# Shaping an antibody against a protein from plasmid pRGF00143

The starting design is an antibody Fv whose VH and VL loops rest on a largely helical surface of its target, a protein from the uncultured bacterium plasmid pRGF00143. Nothing here was measured: all structures and effects on binding are a model's predictions.

Target sequence: MGMKYYRLFDTLNRKDMKKSDLRKILSPRTIAKLSKGESISGETIEKICSFLNCQPENIMEYVPEEPEQVPHQSEK

Starting design: VH: QITLKESGPTLVKPTQTLTLTCTVSGFSVADYFVNWIRQPPGKALEWLGVIFINGNAYYNAAFMSRLTITKDNSKNQVVLTMNNMDPVDTATYYCARGFRGYGPGAFAYWGQGTLVTVSS VL: DIQMTQSPSSLSASVGDRVTITCKASQDILYYLAWYQQKPGKAPKLLIYDATTRFTGVPDRFSGSGYGTDFTFTISSLQPEDIATYFCQQDDRSPLTFGQGTKLEIK

This is the structural model for those sequences.
């Protein structure tokens, strides 16, 4: 998937905040989606941005995918 | 297959600078966080720091004044530099990666480790 | 920094015994805790993450429980190959920190 959420954890570190602080606004399942890089809703993005006082570019980045040469095997 | 391998083993003298290279395969350092962790003989593991996919590095404050982590995406390598080595820094040094790909976390993939000995 | 304190520091048990190791965090980390096994001369092996979830391929006899500051790691029926040192680790906040370890021996 081209959407990456690593910037959220970068933003948490920059603000000296914890993963556990996200539980104040997000369910455990939604936090797990972020850690796995799964799709999240615009409402979730809004909640995070409001909570961290930041913009969407501070939590996500679109990275165009490149063709794989020797791909990691997908899960069965 | 996911592998990480630290350069070495290394013998350095007190005050010298340590440089370790972690070479990875089966994944790209452009897509995953890579951590450095060390273990002094017979002691607990110590987390040194992490480099994020965007190149930002975060360090354990105990080492921050003398520690630098950088990476080269084209070579699939992460480099640890630690200045002013002391005999108490003697340890096995590991590079490690989580399994989730987007955040620091539990470390599912470790290098074999490299012994760094600091003695005069 | 969050200190992780394990108990006991060492332990002897017989094959088939139930083994329990505890880990206490100096501050609330919710469920952001992992357990590792380390055999001499080897890198640590991840067993449990998020306090209770077994990593892929880890046998059912290994389990974790706890929330907040008090965590427990259990081996339901000790096997000979389980001789190792076991560590807890918090991944809630930087710096990531590890317990001092529990050395497990079989008698």
């Amino acid at each position: 998937m081209g959407m990456k959420y690593y910037r959220l954890f970068d933003t948490l570190n920059r603000k000296d905040m914890k993963k556990s602080d996200l539980r104040k606004i997000l369910s455990p399942r939604t936090i797990a989606k972020l850690s796995k890089g799964e799709s999240i809703s615009g409402e979730t993005i809004e909640k995070i941005c409001s909570f961290l006082n930041c913009q969407p570019e501070n939590i996500m980045e679109y990275v165009p995918e490149e063709p794989e040469q020797v791909p990691h095997q997908s899960e069965k | 297959q996911i592998t990480l391998k630290e350069s070495g083993p290394t013998l350095v003298k007190p005050t010298q600078t340590l440089t370790l290279t972690c070479t990875v395969s089966g994944f790209s350092v452009a897509d995953y966080f890579v951590n450095w962790i060390r273990q002094p003989p017979g002691k607990a593991l110590e987390w040194l720091g992490v480099i994020f996919i965007n190149g930002n590095a975060y360090y354990n404050a105990a080492f921050m004044s003398r520690l630098t982590i950088t990476k080269d995406n084209s070579k699939n390598q992460v480099v640890l530099t630690m200045n002013n080595m002391d005999p108490v820094d003697t340890a096995t040094y590991y590079c490690a990666r989580g399994f989730r790909g987007y955040g620091p976390g539990a470390f599912a993939y470790w290098g074999q480790g490299t012994l760094v000995t600091v003695s005069s | 920094d969050i200190q992780m304190t394990q108990s006991p520091s060492s332990l002897s048990a017989s094959v088939g015994d139930r083994v329990t190791i505890t880990c206490k965090a100096s501050q609330d980390i919710l469920y952001y805790l992992a357990w590792y096994q380390q055999k001499p001369g080897k890198a640590p092996k991840l067993l449990i993450y998020d306090a209770t979830t077994r990593f892929t391929g880890v046998p059912d006899r290994f389990s974790g429980s706890g929330y907040g500051t008090d965590f427990t790691f259990t081996i339901s029926s000790l096997q000979p190959e389980d001789i190792a040192t076991y560590f807890c680790q918090q991944d809630d906040r930087s710096p990531l920190t590890f317990g001092q370890g529990t050395k497990l021996e079989i008698k």

Numbering runs sequentially along each chain and follows no antibody scheme. VH Phe33, Ile53 and Asn54 gather around target Tyr6, while VH Phe52 lies against target Phe9 and Asp10. That aspartate accepts hydrogen bonds from VH Asn54, Asn56 and Tyr58. In CDR-H3, VH Arg100 and Tyr102 meet target Ser35.

VL faces a basic stretch. Its Asp91 forms a salt bridge with target Lys19, its Asp92 hydrogen-bonds to target Lys19 and Ser20, and its Leu30 reaches target Arg23.

## CDR-H3 and CDR-L3

What is the net effect of VH G103R/VL D91Q on the starting design? A predicted loss in binding. VH Gly103 only grazes target Phe9, whereas VL Asp91 holds target Lys19 through a salt bridge and a backbone hydrogen bond. Glutamine gives up the charge, and arginine may crowd CDR-H3. The variant cannot be placed reliably on the target, however, and neither replacement can be blamed alone.

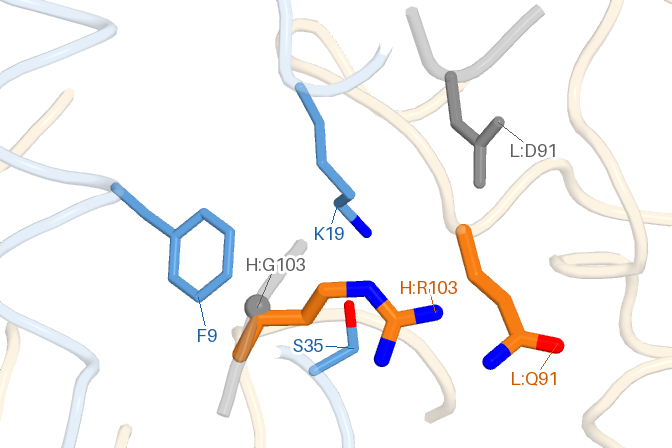
VH G103R/VL D91Q, with old side chains in gray, new ones in orange, and target Phe9, Lys19 and Ser35 in blue. Dashes in these pictures mark polar contacts in a single prediction; the text counts only contacts that most of the models share.

True or false: VH P104V/VL S94F makes a weaker binder. True, it is predicted to be weaker. VH Pro104 has no lasting target contact, and VL Ser94 only brushes target Asn13. With the variant's position uncertain, contacts do not explain the loss, though altered loop shape or added bulk might.

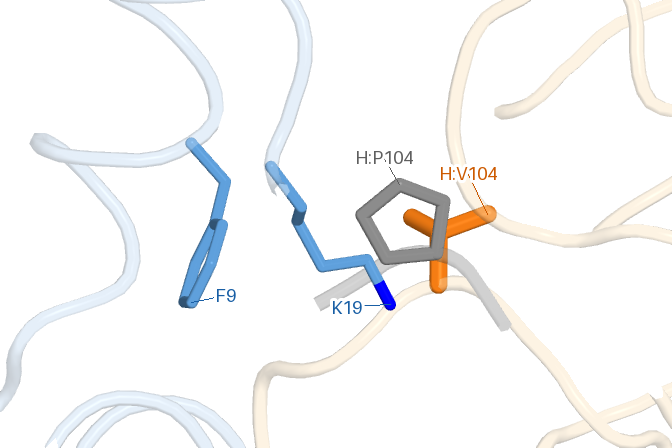
VH P104V, shown with target Phe9 and Lys19.

Would you expect VH G101P to loosen the antibody's hold? No, the modelled hold tightens greatly, and this becomes the best design so far. The glycine makes no stable contact, but proline rests against target Lys36. VH Arg100 now also meets that lysine, despite their like charges, and VH Tyr102 reaches target Tyr6. Proline restricts the backbone, so it may settle CDR-H3 into a shape that fits this surface.

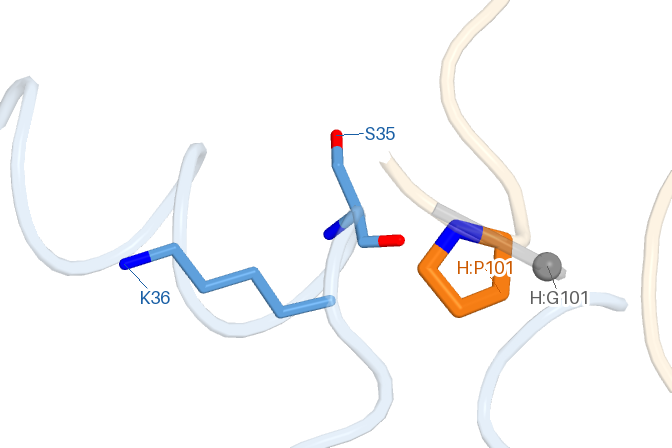
VH G101P, shown with target Ser35 and Lys36.

## Around target Asp10 and Lys19

Will VH N56G/Y58V let the antibody engage more strongly? No, far less strongly, according to the model. Both original CDR-H2 residues hydrogen-bond to target Asp10, and VH Tyr58 also lies along target Asp10, Asn13 and Arg14. No dependable arrangement emerges for the variant. Neither glycine nor valine offers a side-chain hydrogen bond, a plausible cause, though their separate costs are unknown.

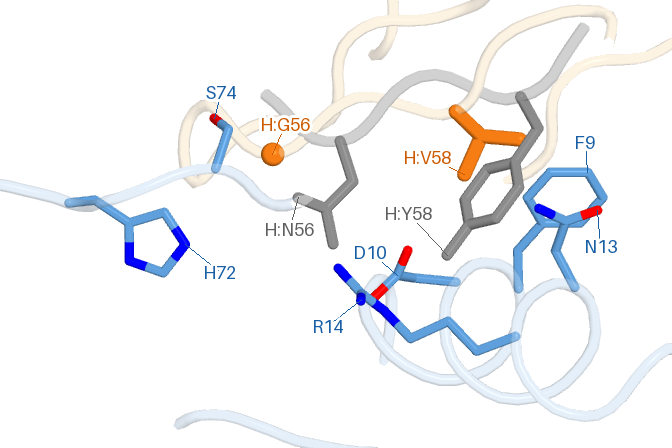
VH N56G/Y58V, with target residues including Phe9, Asp10, Asn13 and Arg14.

What is the net effect of VH N56R alone? A loss in computed binding. Arginine trades the hydrogen bond to target Asp10 for packing and a salt bridge with the same residue, but it also brings positive charge close to target Arg14. That repulsion may outweigh the new pairing, so it pays to inspect a salt bridge's neighbours.

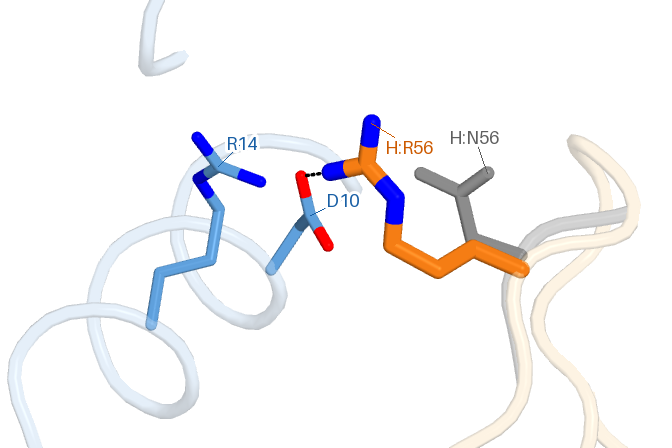
VH N56R, shown with target Asp10 and Arg14.

True or false: VH N54Y/VL D92N weakens binding. True, and the predicted drop is large. In the best design so far, VH Asn54 touches target Tyr6, while VL Asp92 hydrogen-bonds to the backbone of target Lys19 and Ser20 and to the serine's side chain. Tyrosine may be too bulky, and asparagine may be a poorer acceptor than aspartate. The variant has no trustworthy placement to distinguish these ideas.

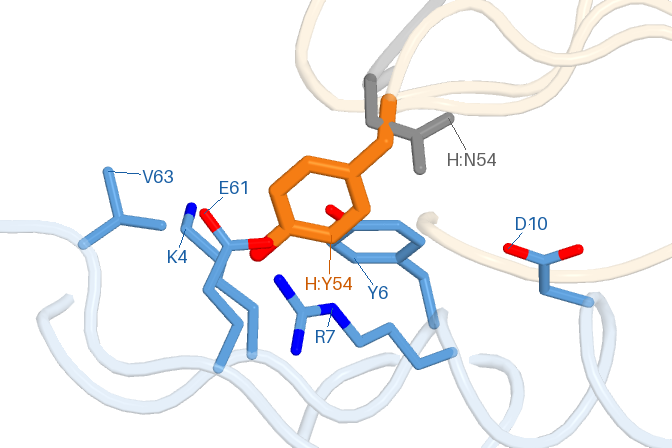
VH N54Y laid onto the earlier design's pose, with target residues including Tyr6, Arg7 and Asp10.

## CDR-L1 and target Arg23

Would you expect VL Y31D to loosen the hold? No, it is predicted to tighten it, and the replacement is carried forward. Tyrosine lies against target Arg23 and Pro28, and aspartate exchanges that packing for a salt bridge to Arg23. A complementary charge seems to be worth more here than a broad ring.

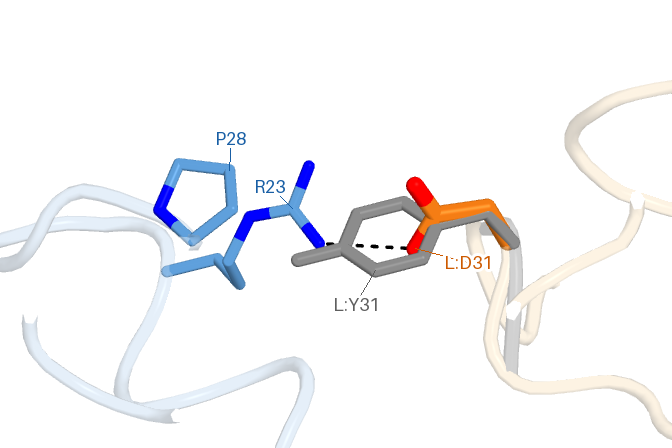
VL Y31D, shown with target Arg23 and Pro28.

Will VL D31L make the new design engage more strongly? No, the model has it engaging less strongly. Leucine scarcely reaches target Arg23, and the salt bridge is gone. VL Tyr32, Arg93 and Ser94 also lose contacts with target Ser20, Asp16 and Asn13, respectively. Aspartate stays, and its lead over both tyrosine and leucine points to charge as the useful feature.

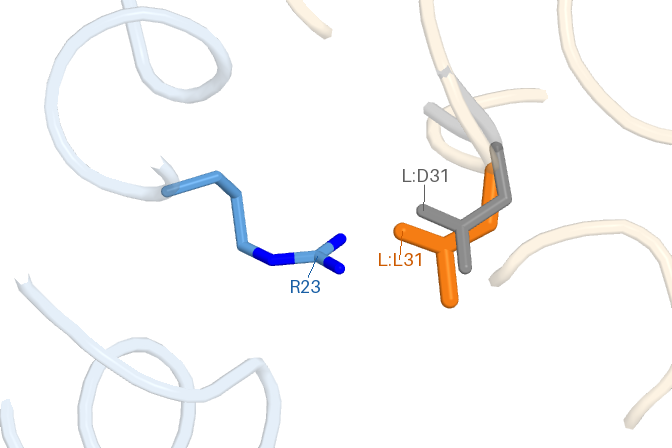
VL D31L, shown with target Arg23.

## The VH loops around target Tyr6 and Phe9

What does VH F52Y/R100G do to binding overall? It gives a predicted gain, and both replacements are kept. VH Tyr52 preserves the ring's contacts with target Phe9 and Asp10 and adds a hydrogen bond to target Asn13. VH Gly100 gives up most of arginine's contact with target Ala32, Ser35 and Lys36, but removes a positive charge beside that lysine. Either change could account for the gain. Elsewhere, VH Phe33 picks up target Phe9 and VH Tyr102 picks up target Tyr5, while some VL contacts lapse.

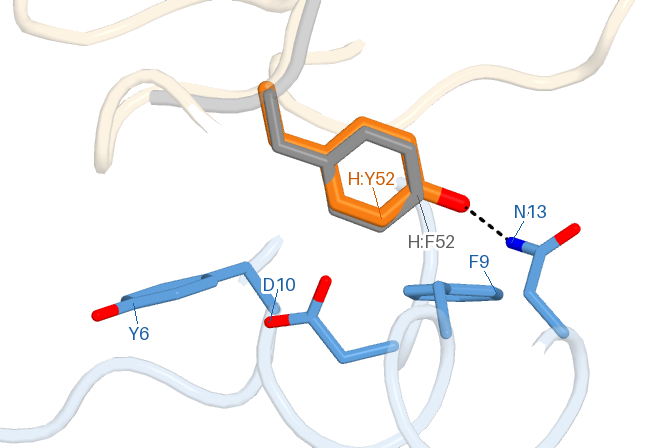
VH F52Y, shown with target Tyr6, Phe9, Asp10 and Asn13.

True or false: VH Y52G makes a weaker binder. True, a much weaker one in the model. Glycine retains none of tyrosine's steady contacts with target Phe9, Asp10 and Asn13. VH Phe33 also loses target Phe9, and VH Asn56 loses its hydrogen bond to target Asp10, suggesting that the ring supports its neighbours too.

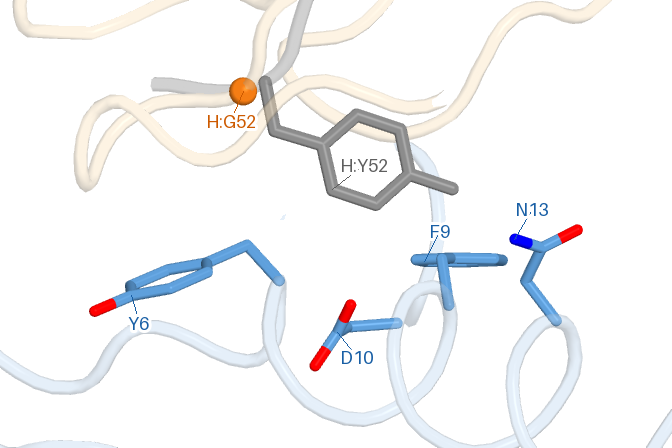
VH Y52G, shown with target Tyr6, Phe9, Asp10 and Asn13.

Would you expect VH I53L to loosen the hold? No, the predicted hold is about the same. Both side chains lean on target Tyr6, and these similarly sized hydrophobic residues appear interchangeable here. A new hydrogen bond from VH Tyr102 to the backbone of target Tyr5 brings no evident benefit, and VH Ile53 stays.

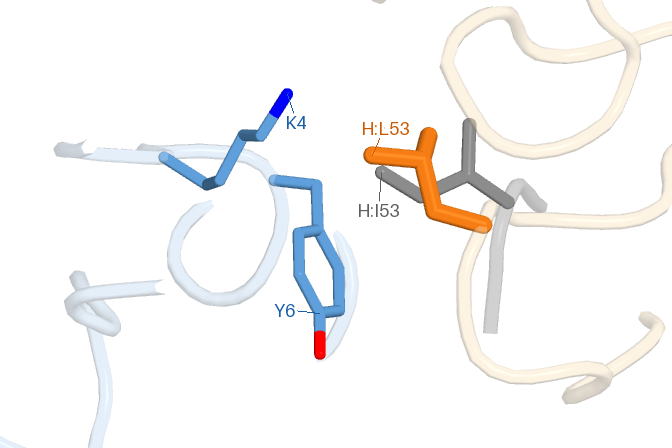
VH I53L, shown with target Lys4 and Tyr6.

## CDR-L3 and target Ser20

Will VL D92Q let the antibody engage more strongly? No, predicted binding falls steeply. VL Asp92 nestles against target Lys18 and Ser20 while hydrogen-bonding to target Lys19 and Ser20. A short, charged carboxylate suits backbone NH groups and a serine hydroxyl, and glutamine is both longer and neutral. The variant's placement is unresolved, so this explanation is an inference, but it also fits the earlier pair containing VL D92N.

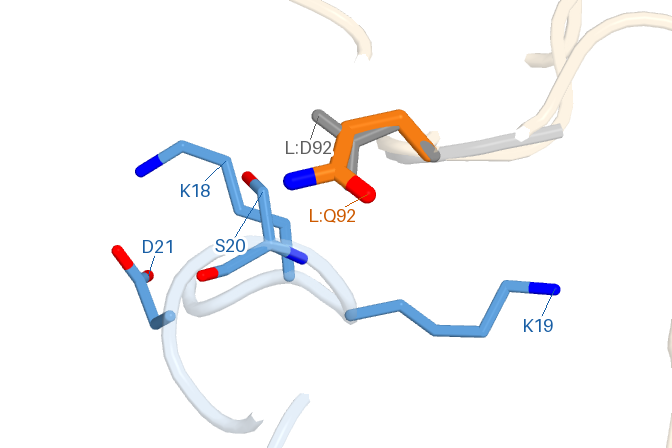
VL D92Q laid onto the earlier design's pose, with target Lys18, Lys19, Ser20 and Asp21.

## CDR-H1 and CDR-H2

What is the net effect of VH F33H? A large loss in predicted binding. Phenylalanine spans target Tyr6 and Phe9, whereas histidine keeps only Tyr6, and VH Asn54 loses its hydrogen bond to target Asp10. New contacts by VH Tyr102 and by VL Arg93 and Ser94 do not compensate. The smaller, more polar ring probably covers this aromatic patch less well.

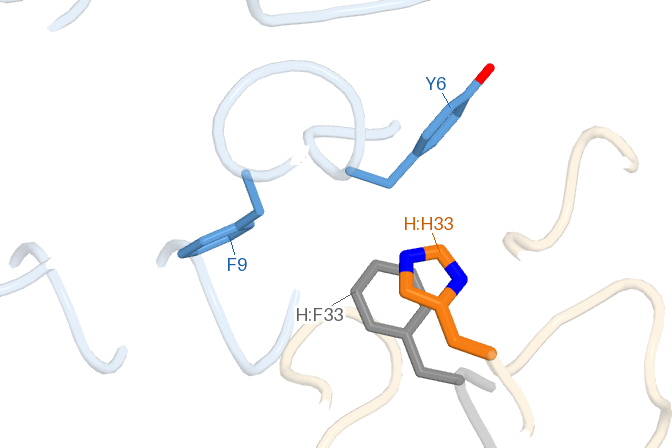
VH F33H, shown with target Tyr6 and Phe9.

True or false: VH Y52T weakens binding. True, the computed binding is weaker. Threonine only skims target Phe9 and Asp10 and lacks the bond to target Asn13. VH Asn54 and Asn56 also lose their bonds to target Asp10. Target Phe9 loses contact with VH Tyr102 but gains VH Val50 and Tyr58, which may be why threonine costs less than glycine.

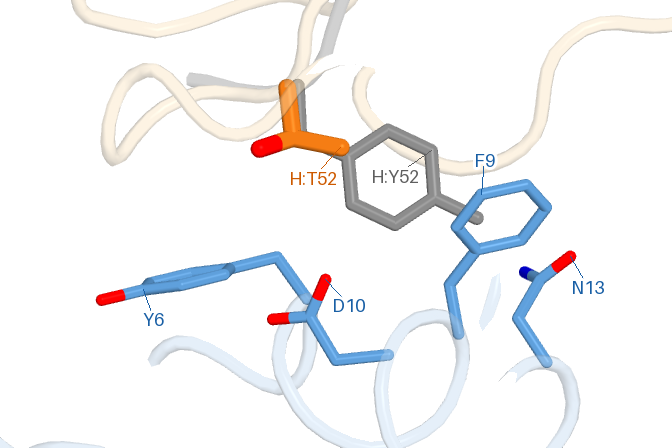
VH Y52T, shown with target Tyr6, Phe9, Asp10 and Asn13.

## Around target Lys36 and Lys18

Would you expect VH P101Y to loosen the hold? Yes, the modelled hold loosens. Tyrosine still touches target Lys36 and adds a backbone-to-backbone hydrogen bond with target Ser35. However, VH Phe33 loses target Phe9, and VH Asn54 loses its bond to target Asp10. The local gain appears to come at the expense of the wider fit.

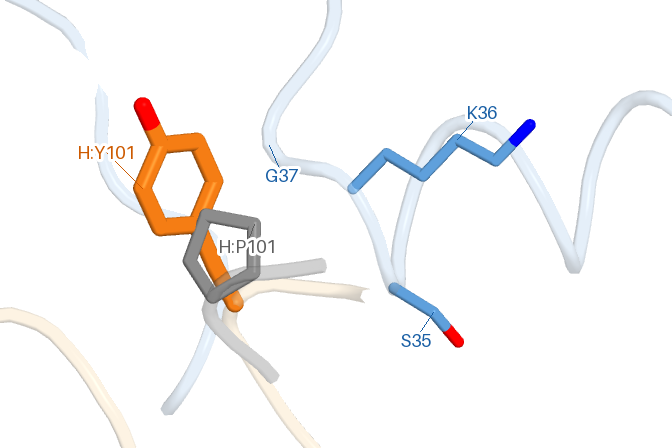
VH P101Y, shown with target Ser35, Lys36 and Gly37.

Will VH P101R give stronger engagement? No, it is predicted to be weaker. Like tyrosine, arginine contacts target Lys36 and bonds through its backbone to target Ser35, while the bond between VH Asn54 and target Asp10 disappears. Glycine, tyrosine and arginine all trail proline, which suggests that its backbone constraint is what matters.

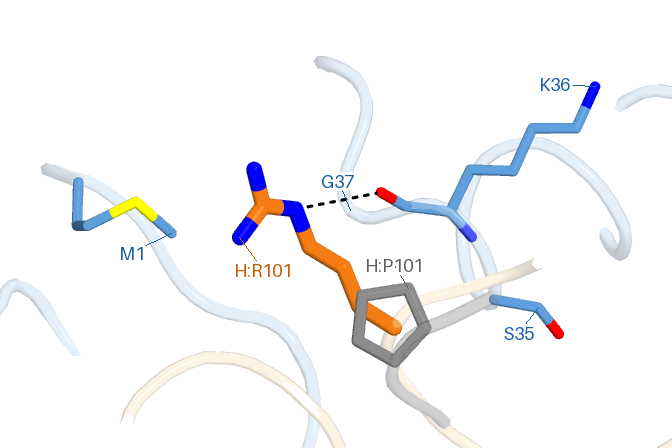
VH P101R, with target residues including Ser35, Lys36 and Gly37.

What is the net effect of VH G100V/VL R93W? Essentially none on predicted binding, so neither replacement is kept. Valine sits against target Ser35 and Lys36, which glycine only brushes. Tryptophan keeps arginine's contact with target Lys18, removes the like charge and reaches target Asp16. VH Tyr102 and Pro104 gain contacts too. This fuller interface does not explain the level result, and opposing effects could be hidden within the pair.

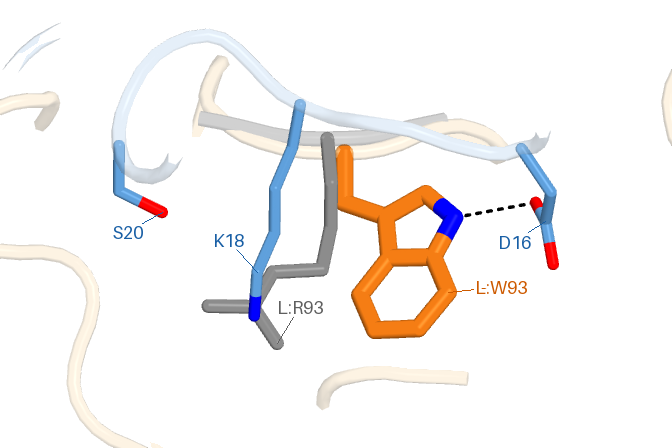
VL R93W, shown with target Asp16, Lys18 and Ser20.

## The whole interface

The best design overall carries VH F52Y/R100G/G101P and VL Y31D. It is predicted to bind far better than the start, and its interface is modelled with confidence.

Final design: VH: QITLKESGPTLVKPTQTLTLTCTVSGFSVADYFVNWIRQPPGKALEWLGVIYINGNAYYNAAFMSRLTITKDNSKNQVVLTMNNMDPVDTATYYCARGFGPYGPGAFAYWGQGTLVTVSS VL: DIQMTQSPSSLSASVGDRVTITCKASQDILDYLAWYQQKPGKAPKLLIYDATTRFTGVPDRFSGSGYGTDFTFTISSLQPEDIATYFCQQDDRSPLTFGQGTKLEIK

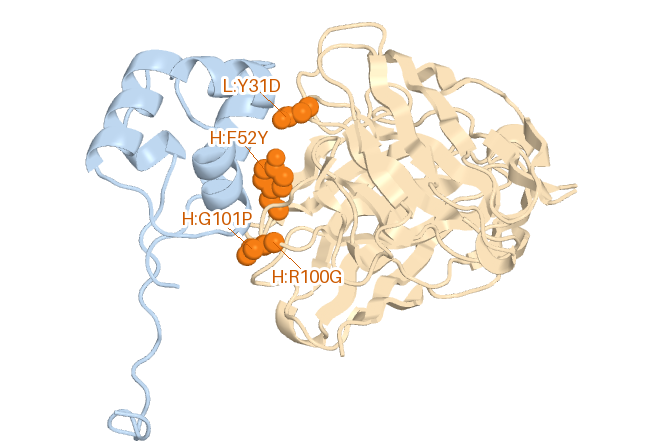
The final complex, with the target in pale blue, the antibody in pale orange and the side chains that differ from the start as orange spheres.

Against target Tyr6 and Phe9, the predictions favor aromatic rings: phenylalanine at VH 33 and tyrosine at VH 52, with either isoleucine or leucine at VH 53. Around target Asp10, they favor keeping the neutral hydrogen-bond donors VH Asn54, Asn56 and Tyr58. In CDR-H3 they favor VH Pro101 against target Lys36, next to VH Tyr102, which spans the aromatic patch and target Ser35. Glycine or valine appears acceptable at VH 100, though each is seen only in a paired replacement.

Along the target's basic stretch, the predictions favor aspartates: VL 31 for target Arg23, VL 92 for target Lys19 and Ser20, and, on less direct evidence, VL 91 for the charge of target Lys19. They argue against neutralizing these acids, removing the ring at VH 52, using histidine at VH 33, placing arginine at VH 56 beside target Arg14, or trading VH Pro101 for a more flexible residue, even one that adds a hydrogen bond.